A tyrosine ring, set on a helix, is the landmark of this site on DNA polymerase I from Maritimibacter. Around it, hydrophobic side chains mix with polar and charged ones. The binder is a nanobody, and the target sequence may represent just one domain. All structures and binding outcomes here come from a model's predictions, and none has been measured in an experiment.

Target sequence: MTADDKIALMFNALAHPRRAKIFRLLVDDSRNGQTYAALRDATGLSNAVLIHHVRVMEASGLVRRKRRGPEVSYLLESTEFCRTIALAHTMAVDARMHPKAA

Starting nanobody: QVQLVESGGGLVQAGGSLRLSCTASGYTLINADLAWYRQAPGKERELVAAITPGGSTEYADSVKGRFTISRDNTKNTVSLQMDSLKPEDTAVYYCNAVNYIRRLGIVLDFWGQGTQVTVSS

Structure prediction before any mutation:
Amino acid sequence: MTADDKIALMFNALAHPRRAKIFRLLVDDSRNGQTYAALRDATGLSNAVLIHHVRVMEASGLVRRKRRGPEVSYLLESTEFCRTIALAHTMAVDARMHPKAA
Amino acid sequence: QVQLVESGGGLVQAGGSLRLSCTASGYTLINADLAWYRQAPGKERELVAAITPGGSTEYADSVKGRFTISRDNTKNTVSLQMDSLKPEDTAVYYCNAVNYIRRLGIVLDFWGQGTQVTVSS
């Protein structure tokens, strides 16, 4: 997977208001994550819509699934997210410090 | 064992219509959220339409006004009426059923094998 692919997938994971809200909920308890029930209650989404959005976030590598007994929880993959955001941030800072054609 | 079986796919001219149907065996769909997804070659699977047990619907923006999802609990089926078809609707269409069992904390998630829809210009 190229750096461009990683950036694209990671930003796609947050390119929806509902996924941005799920992200914020996962940030609120980054150590333990949030159960499926907690996400459903907090978002008010139907099962089909909620599952869709968490799958998009899992496919990007932003979120991973964790089981504790029969219950499923979702957590942020903070290391990969931060690495990808830092890459994009560095590129933007370099462009501003060395203004050239893109 | 649970099986979801799609039918109704095929080749159709642009502007035409198709009706997809999905029937479940080994599982009663009445309490499930039902959905249709599609996947074009080289693309990620995308949500097309969803319907709750209560009948509330949601559609992808690209299909609003052209596609209609419906369910028939007595026949244990979900259907997708596709009107005004465009070449970009060409994809494999998948039926999906999701049931959340709150007292057990379990999400049940079932998929069909898919049916090809091809829209020629």

Numbering runs sequentially along each chain rather than by an antibody scheme. At the start, the binder's D33 in CDR1 hydrogen-bonds to the backbone of target N47 and A48, while E58 in CDR2 forms a salt bridge with target R18. Framework residues Y37 and L47 rest against target H52. In CDR3, V98, Y100 and V107 cover target Y36, A37, N47 and I51, while R102 and D109 pair with target D41 and R55, respectively. Each mutant is built from and compared with the working design, the best so far.

Problem: What do V98L and V107D do in CDR3?

Solution: The mutant ranks far lower. Binder V98 lies against target N47 and I51, and V107 against Y36 and I51, but the mutant cannot be placed reliably. Burying aspartate's charge is plausibly costly, and leucine may crowd its neighbors. Either edit could be responsible.

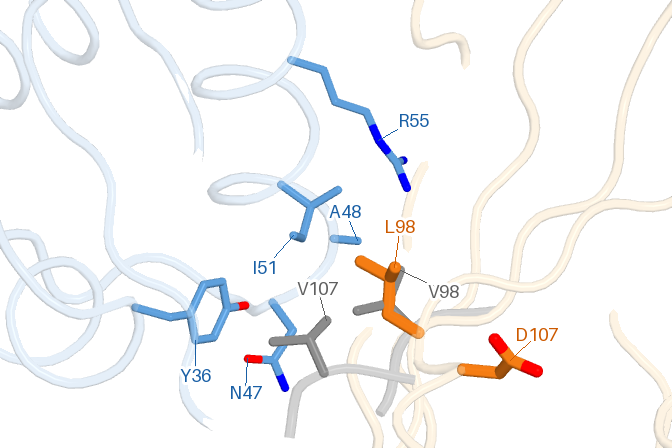
V98L and V107D are overlaid on the earlier pose near target Y36, N47 and I51, with old side chains gray, new ones orange and target residues blue. These views use one predicted model apiece and draw its polar contacts as dashes; a bond that most other predictions lack is treated as absent in the text.

Problem: How does CDR3 respond to L104R with I106V?

Solution: It is a predicted loss. Both original residues only graze target P70, and the mutant's placement is uncertain, so the contacts do not explain the result.

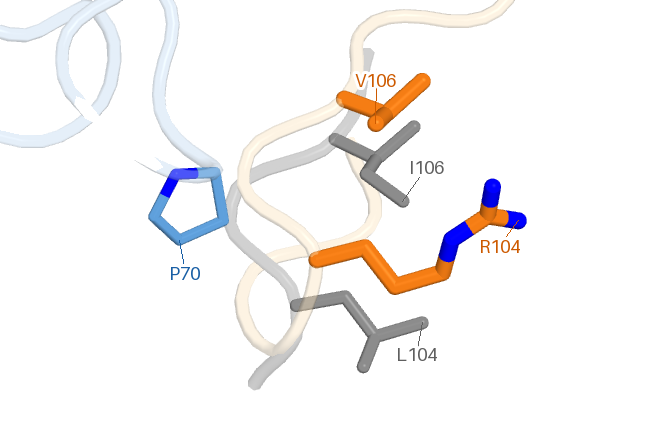
L104R and I106V appear beside target P70.

Problem: What about T52S in CDR2 with L104I in CDR3?

Solution: This mutant is predicted to bind worse. Binder T52 skims target S46 and L104 skims P70. Although both edits are conservative, no dependable complex emerges, and such faint contacts offer no clear reason.

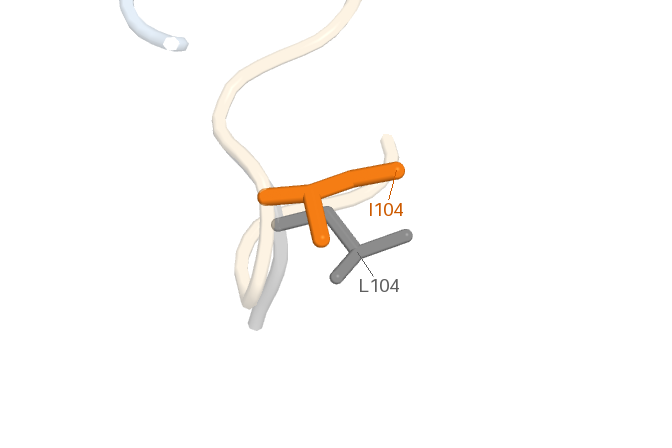
L104I is shown with no target residue close enough to draw.

Problem: What follows when Y100F removes a hydroxyl from CDR3?

Solution: The mutant ranks higher and becomes the working design. Phenylalanine keeps the ring against target Y36 and A37, suggesting that the hydroxyl is dispensable. Elsewhere, binder N96 gains a hydrogen bond to target R55, while D33 loses one to N47 but keeps its backbone bonds. A small resettling of the interface may contribute.

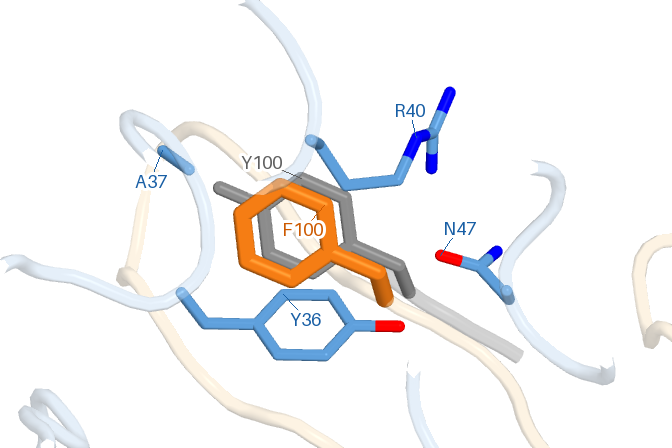
Y100F sits among target Y36, A37, R40 and N47.

Problem: How do N96E and V107I fare together in CDR3?

Solution: They bring a predicted gain, and both are kept. Binder E96 turns the hydrogen bond with target R55 into a salt bridge. I107 reaches target Y36, I51 and V72, whereas valine in the preceding design rests only on Y36. Framework W111 loses its contact with target R55. Charge pairing and fuller hydrophobic packing could each help, but their shares cannot be separated.

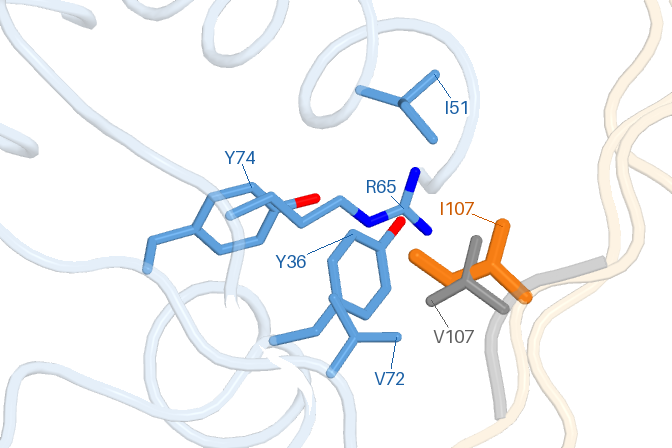
V107I faces target Y36, I51, R65, V72 and Y74.

Problem: What happens with D33G in CDR1 and E58H in CDR2?

Solution: The predicted loss is large, and the model finds no convincing arrangement. Binder D33 now hydrogen-bonds to target S46 and the backbone of N47 and A48, while E58 pairs with R18 and leans on V49. The edits remove both carboxylates, probably sacrificing polar anchors, though neither can be blamed alone.

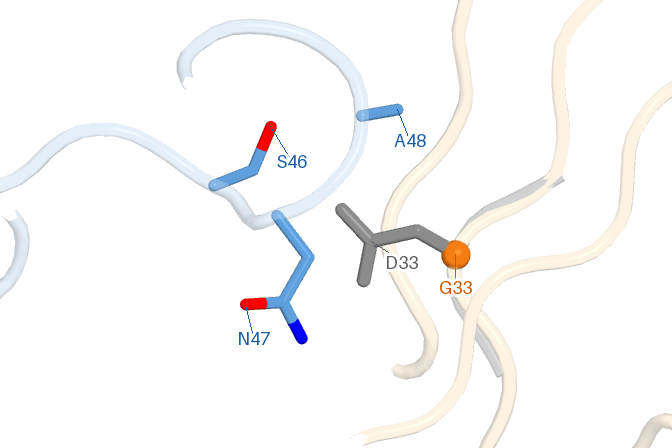
D33G is overlaid on the earlier pose beside target S46, N47 and A48.

Problem: What comes of A35H in CDR1 with T52I in CDR2?

Solution: By the model, this mutant is far less likely to bind. Binder A35 brushes target A48, and T52 brushes S46. A light contact can still occupy a tight space, so added bulk may be the trouble, but there is no reliable mutant structure to confirm it.

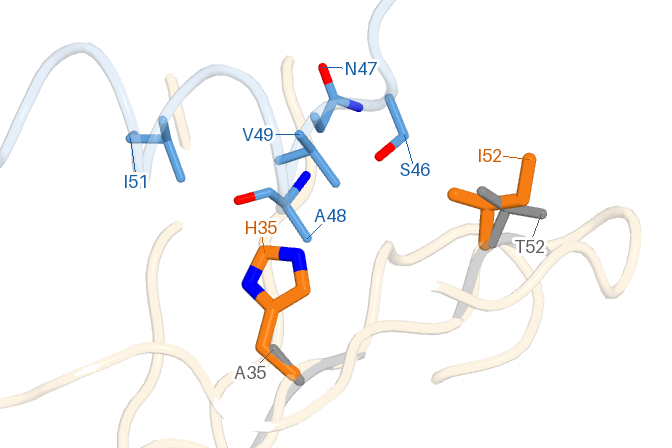
A35H and T52I are overlaid on the earlier pose near target S46, N47, A48 and V49.

Problem: How do the aromatic edits F100W and L104Y affect CDR3?

Solution: The pair ranks lower. Tryptophan retains target Y36 and A37 and adds R40. At binder position 104, leucine grazes target P70 and E71, and tyrosine only P70. The larger ring at 100 may fit less comfortably despite its reach, though the tyrosine could also be responsible.

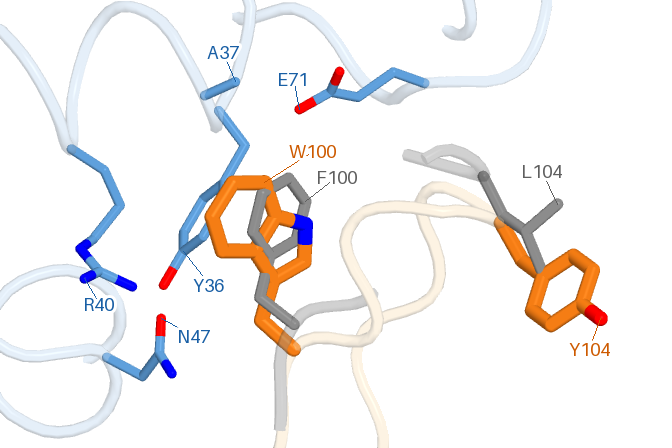
F100W and L104Y appear with target Y36, A37, R40 and E71.

Problem: What does D33Q do on its own in CDR1?

Solution: It is predicted to bind far worse, with no trustworthy placement. Aspartate's short, charged side chain suits the backbone NH groups of target N47 and A48, at the start of a helix. Glutamine is longer and neutral, and either difference could upset that fit.

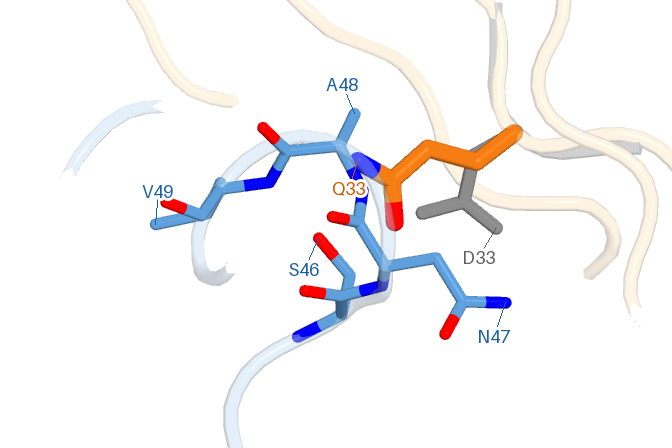
D33Q is overlaid on the earlier pose by target S46, N47, A48 and V49.

Problem: Where do N99Q and D109S, both in CDR3, leave the design?

Solution: The mutant is predicted to bind better and takes over as the working design. Binder N99 grazes target N47, whereas Q99 has no consistent partner. S109 replaces a salt bridge to target R55 with a hydrogen bond. Binder E96 already pairs with that arginine, so another acid may be unnecessary, but the contacts do not explain the gain.

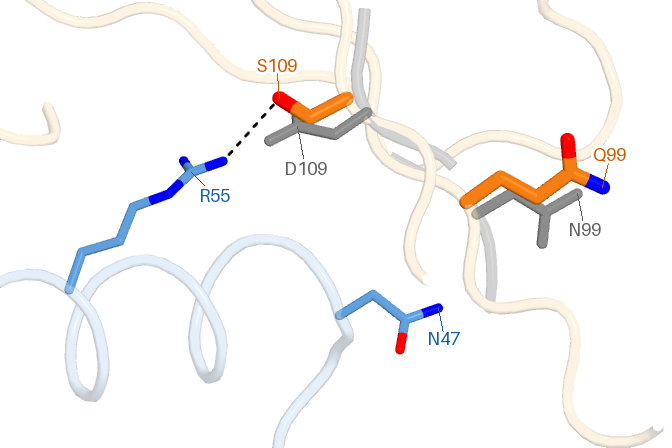
D109S and N99Q are shown with target N47 and R55.

Problem: What if D33E lengthens the CDR1 acid by one carbon?

Solution: A large predicted loss follows. Glutamate keeps the backbone bonds to target N47 and A48, adds a hydrogen bond to N47 and forms a salt bridge with R40. Binder F100 also gains contact with N47. However, the hydrogen bond to target S46 gives way to simple packing. Since the charge is unchanged, aspartate's exact reach seems to matter more than added contacts.

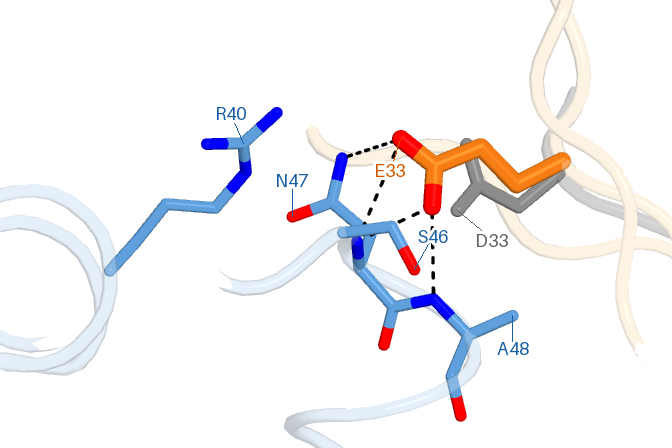
D33E lies near target R40, S46, N47 and A48.

Problem: What results from L104T with the reversal S109D in CDR3?

Solution: The ranking is about level, and neither edit is kept. Aspartate restores the salt bridge to target R55, while threonine skims P70 and loses leucine's faint touch on E71. Unless the edits offset each other, binder position 109 accepts either residue, which cautions against crediting serine alone for the earlier gain.

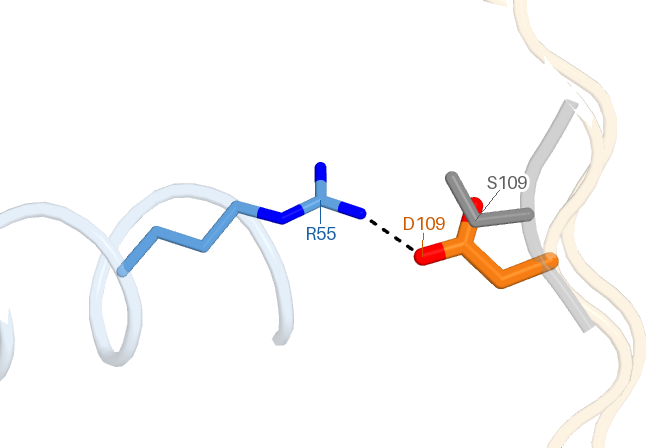
S109D is drawn beside target R55.

Problem: How does I107T fare in CDR3?

Solution: It ranks lower. Isoleucine spans target Y36 and I51, but the smaller, more polar threonine retains only Y36. Binder R102 also loses its salt bridge to target D41, and D33 trades its hydrogen bond with S46 for one with N47. Reduced hydrophobic coverage is a likely cause.

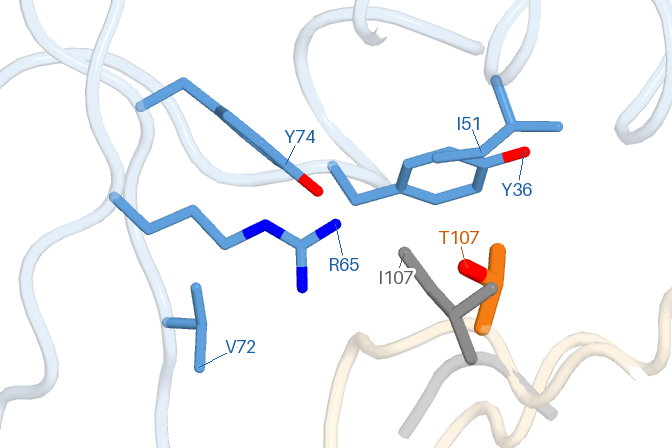
I107T is surrounded by target Y36, I51, R65, V72 and Y74.

Problem: What does F100M do to the same loop?

Solution: The model makes it less likely to bind. Methionine keeps target Y36 and A37 and adds R40, as tryptophan does. A compact, rigid ring probably suits this surface better than a flexible chain.

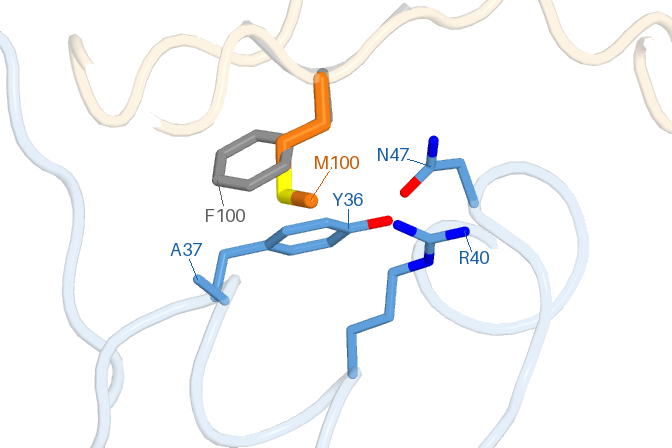
F100M appears among target Y36, A37, R40 and N47.

Problem: What happens when G105L adds a side chain in CDR3?

Solution: Predicted binding is essentially unchanged, so glycine stays. Its glancing contacts with target P70, E71 and V72 give way to leucine resting on E71. There appears to be room here, but little to gain from this contact.

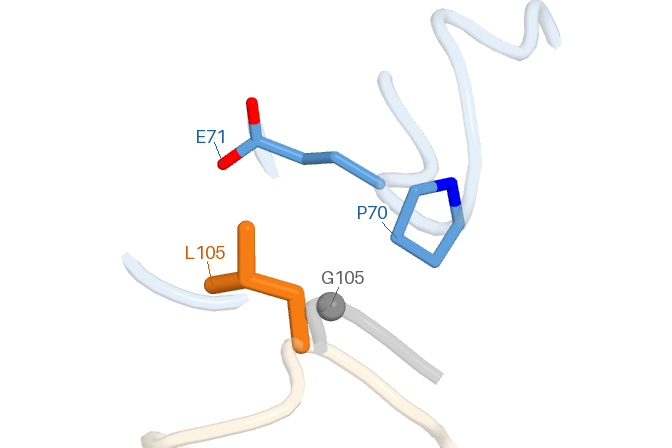
G105L is shown next to target P70 and E71.

Problem: How does CDR3 take R102N with G105W?

Solution: The result is a predicted loss. Asparagine gives up the salt bridge with target D41 and merely brushes R40. Tryptophan settles against target E71, which glycine only grazes, and binder F100 gains contact with R40. Since leucine is tolerated at 105, the missing salt bridge is the likelier cause, though tryptophan's bulk cannot be excluded.

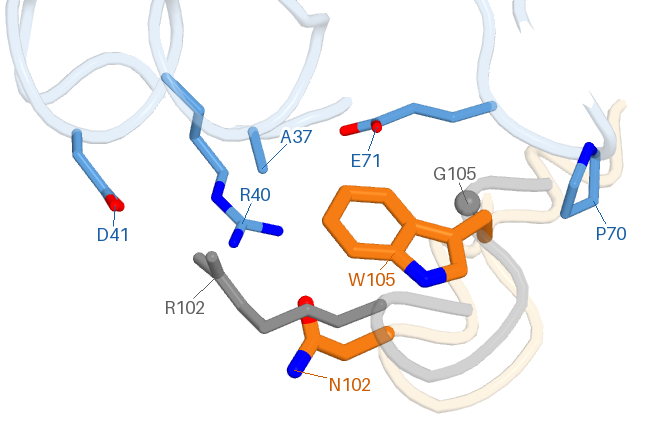
G105W and R102N appear with target R40, D41, P70 and E71.

Problem: What is the effect of A35L in CDR1 with G105S in CDR3?

Solution: The mutant ranks far lower and cannot be positioned with confidence. Binder A35 lightly touches target A48, and G105 skims P70, E71 and V72. Both mutants that enlarge A35 fare badly, which suggests crowding, although neither isolates that edit.

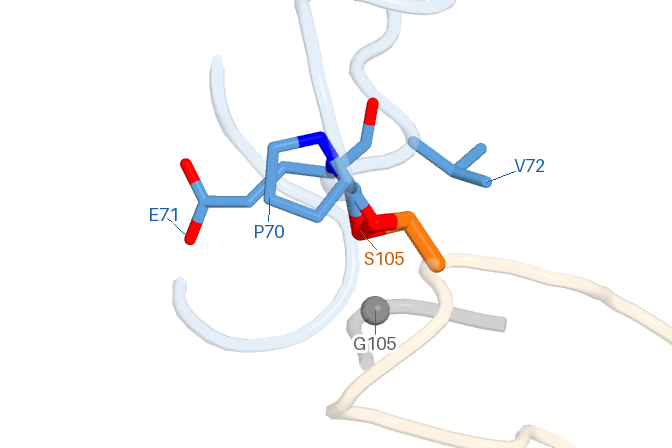
G105S sits beside target P70, E71 and V72.

The best design overall carries N96E, N99Q, Y100F, V107I and D109S. It ranks far higher than the start, and its predicted interface is moderately confident.

Final nanobody: QVQLVESGGGLVQAGGSLRLSCTASGYTLINADLAWYRQAPGKERELVAAITPGGSTEYADSVKGRFTISRDNTKNTVSLQMDSLKPEDTAVYYCEAVQFIRRLGIILSFWGQGTQVTVSS

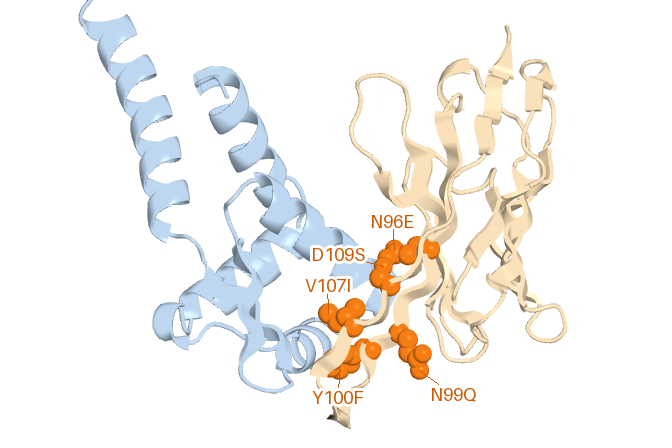
The whole final complex shows the target in pale blue and the binder in pale orange, with side chains that differ from the start as orange spheres.

Against this target, the predictions favor aspartate at binder position 33, meeting target S46 and the backbone of N47 and A48. They favor hydrophobic cover as well: phenylalanine at 100 against target Y36 and A37, isoleucine at 107 across Y36 and I51, and the retained valine at 98 beside N47 and I51. Framework L47 continues to rest on target H52.

Around this core, the favored design pairs binder E96 with target R55, E58 with R18, and R102 with D41, although none of these positions is edited alone. Serine or aspartate at 109 appears to suit target R55, while extra packing from position 105 offers no evident benefit. The predictions argue against lengthening or neutralizing D33, placing polar residues at 107, or exchanging the ring at 100 for a flexible chain. More tentatively, they favor keeping position 35 small.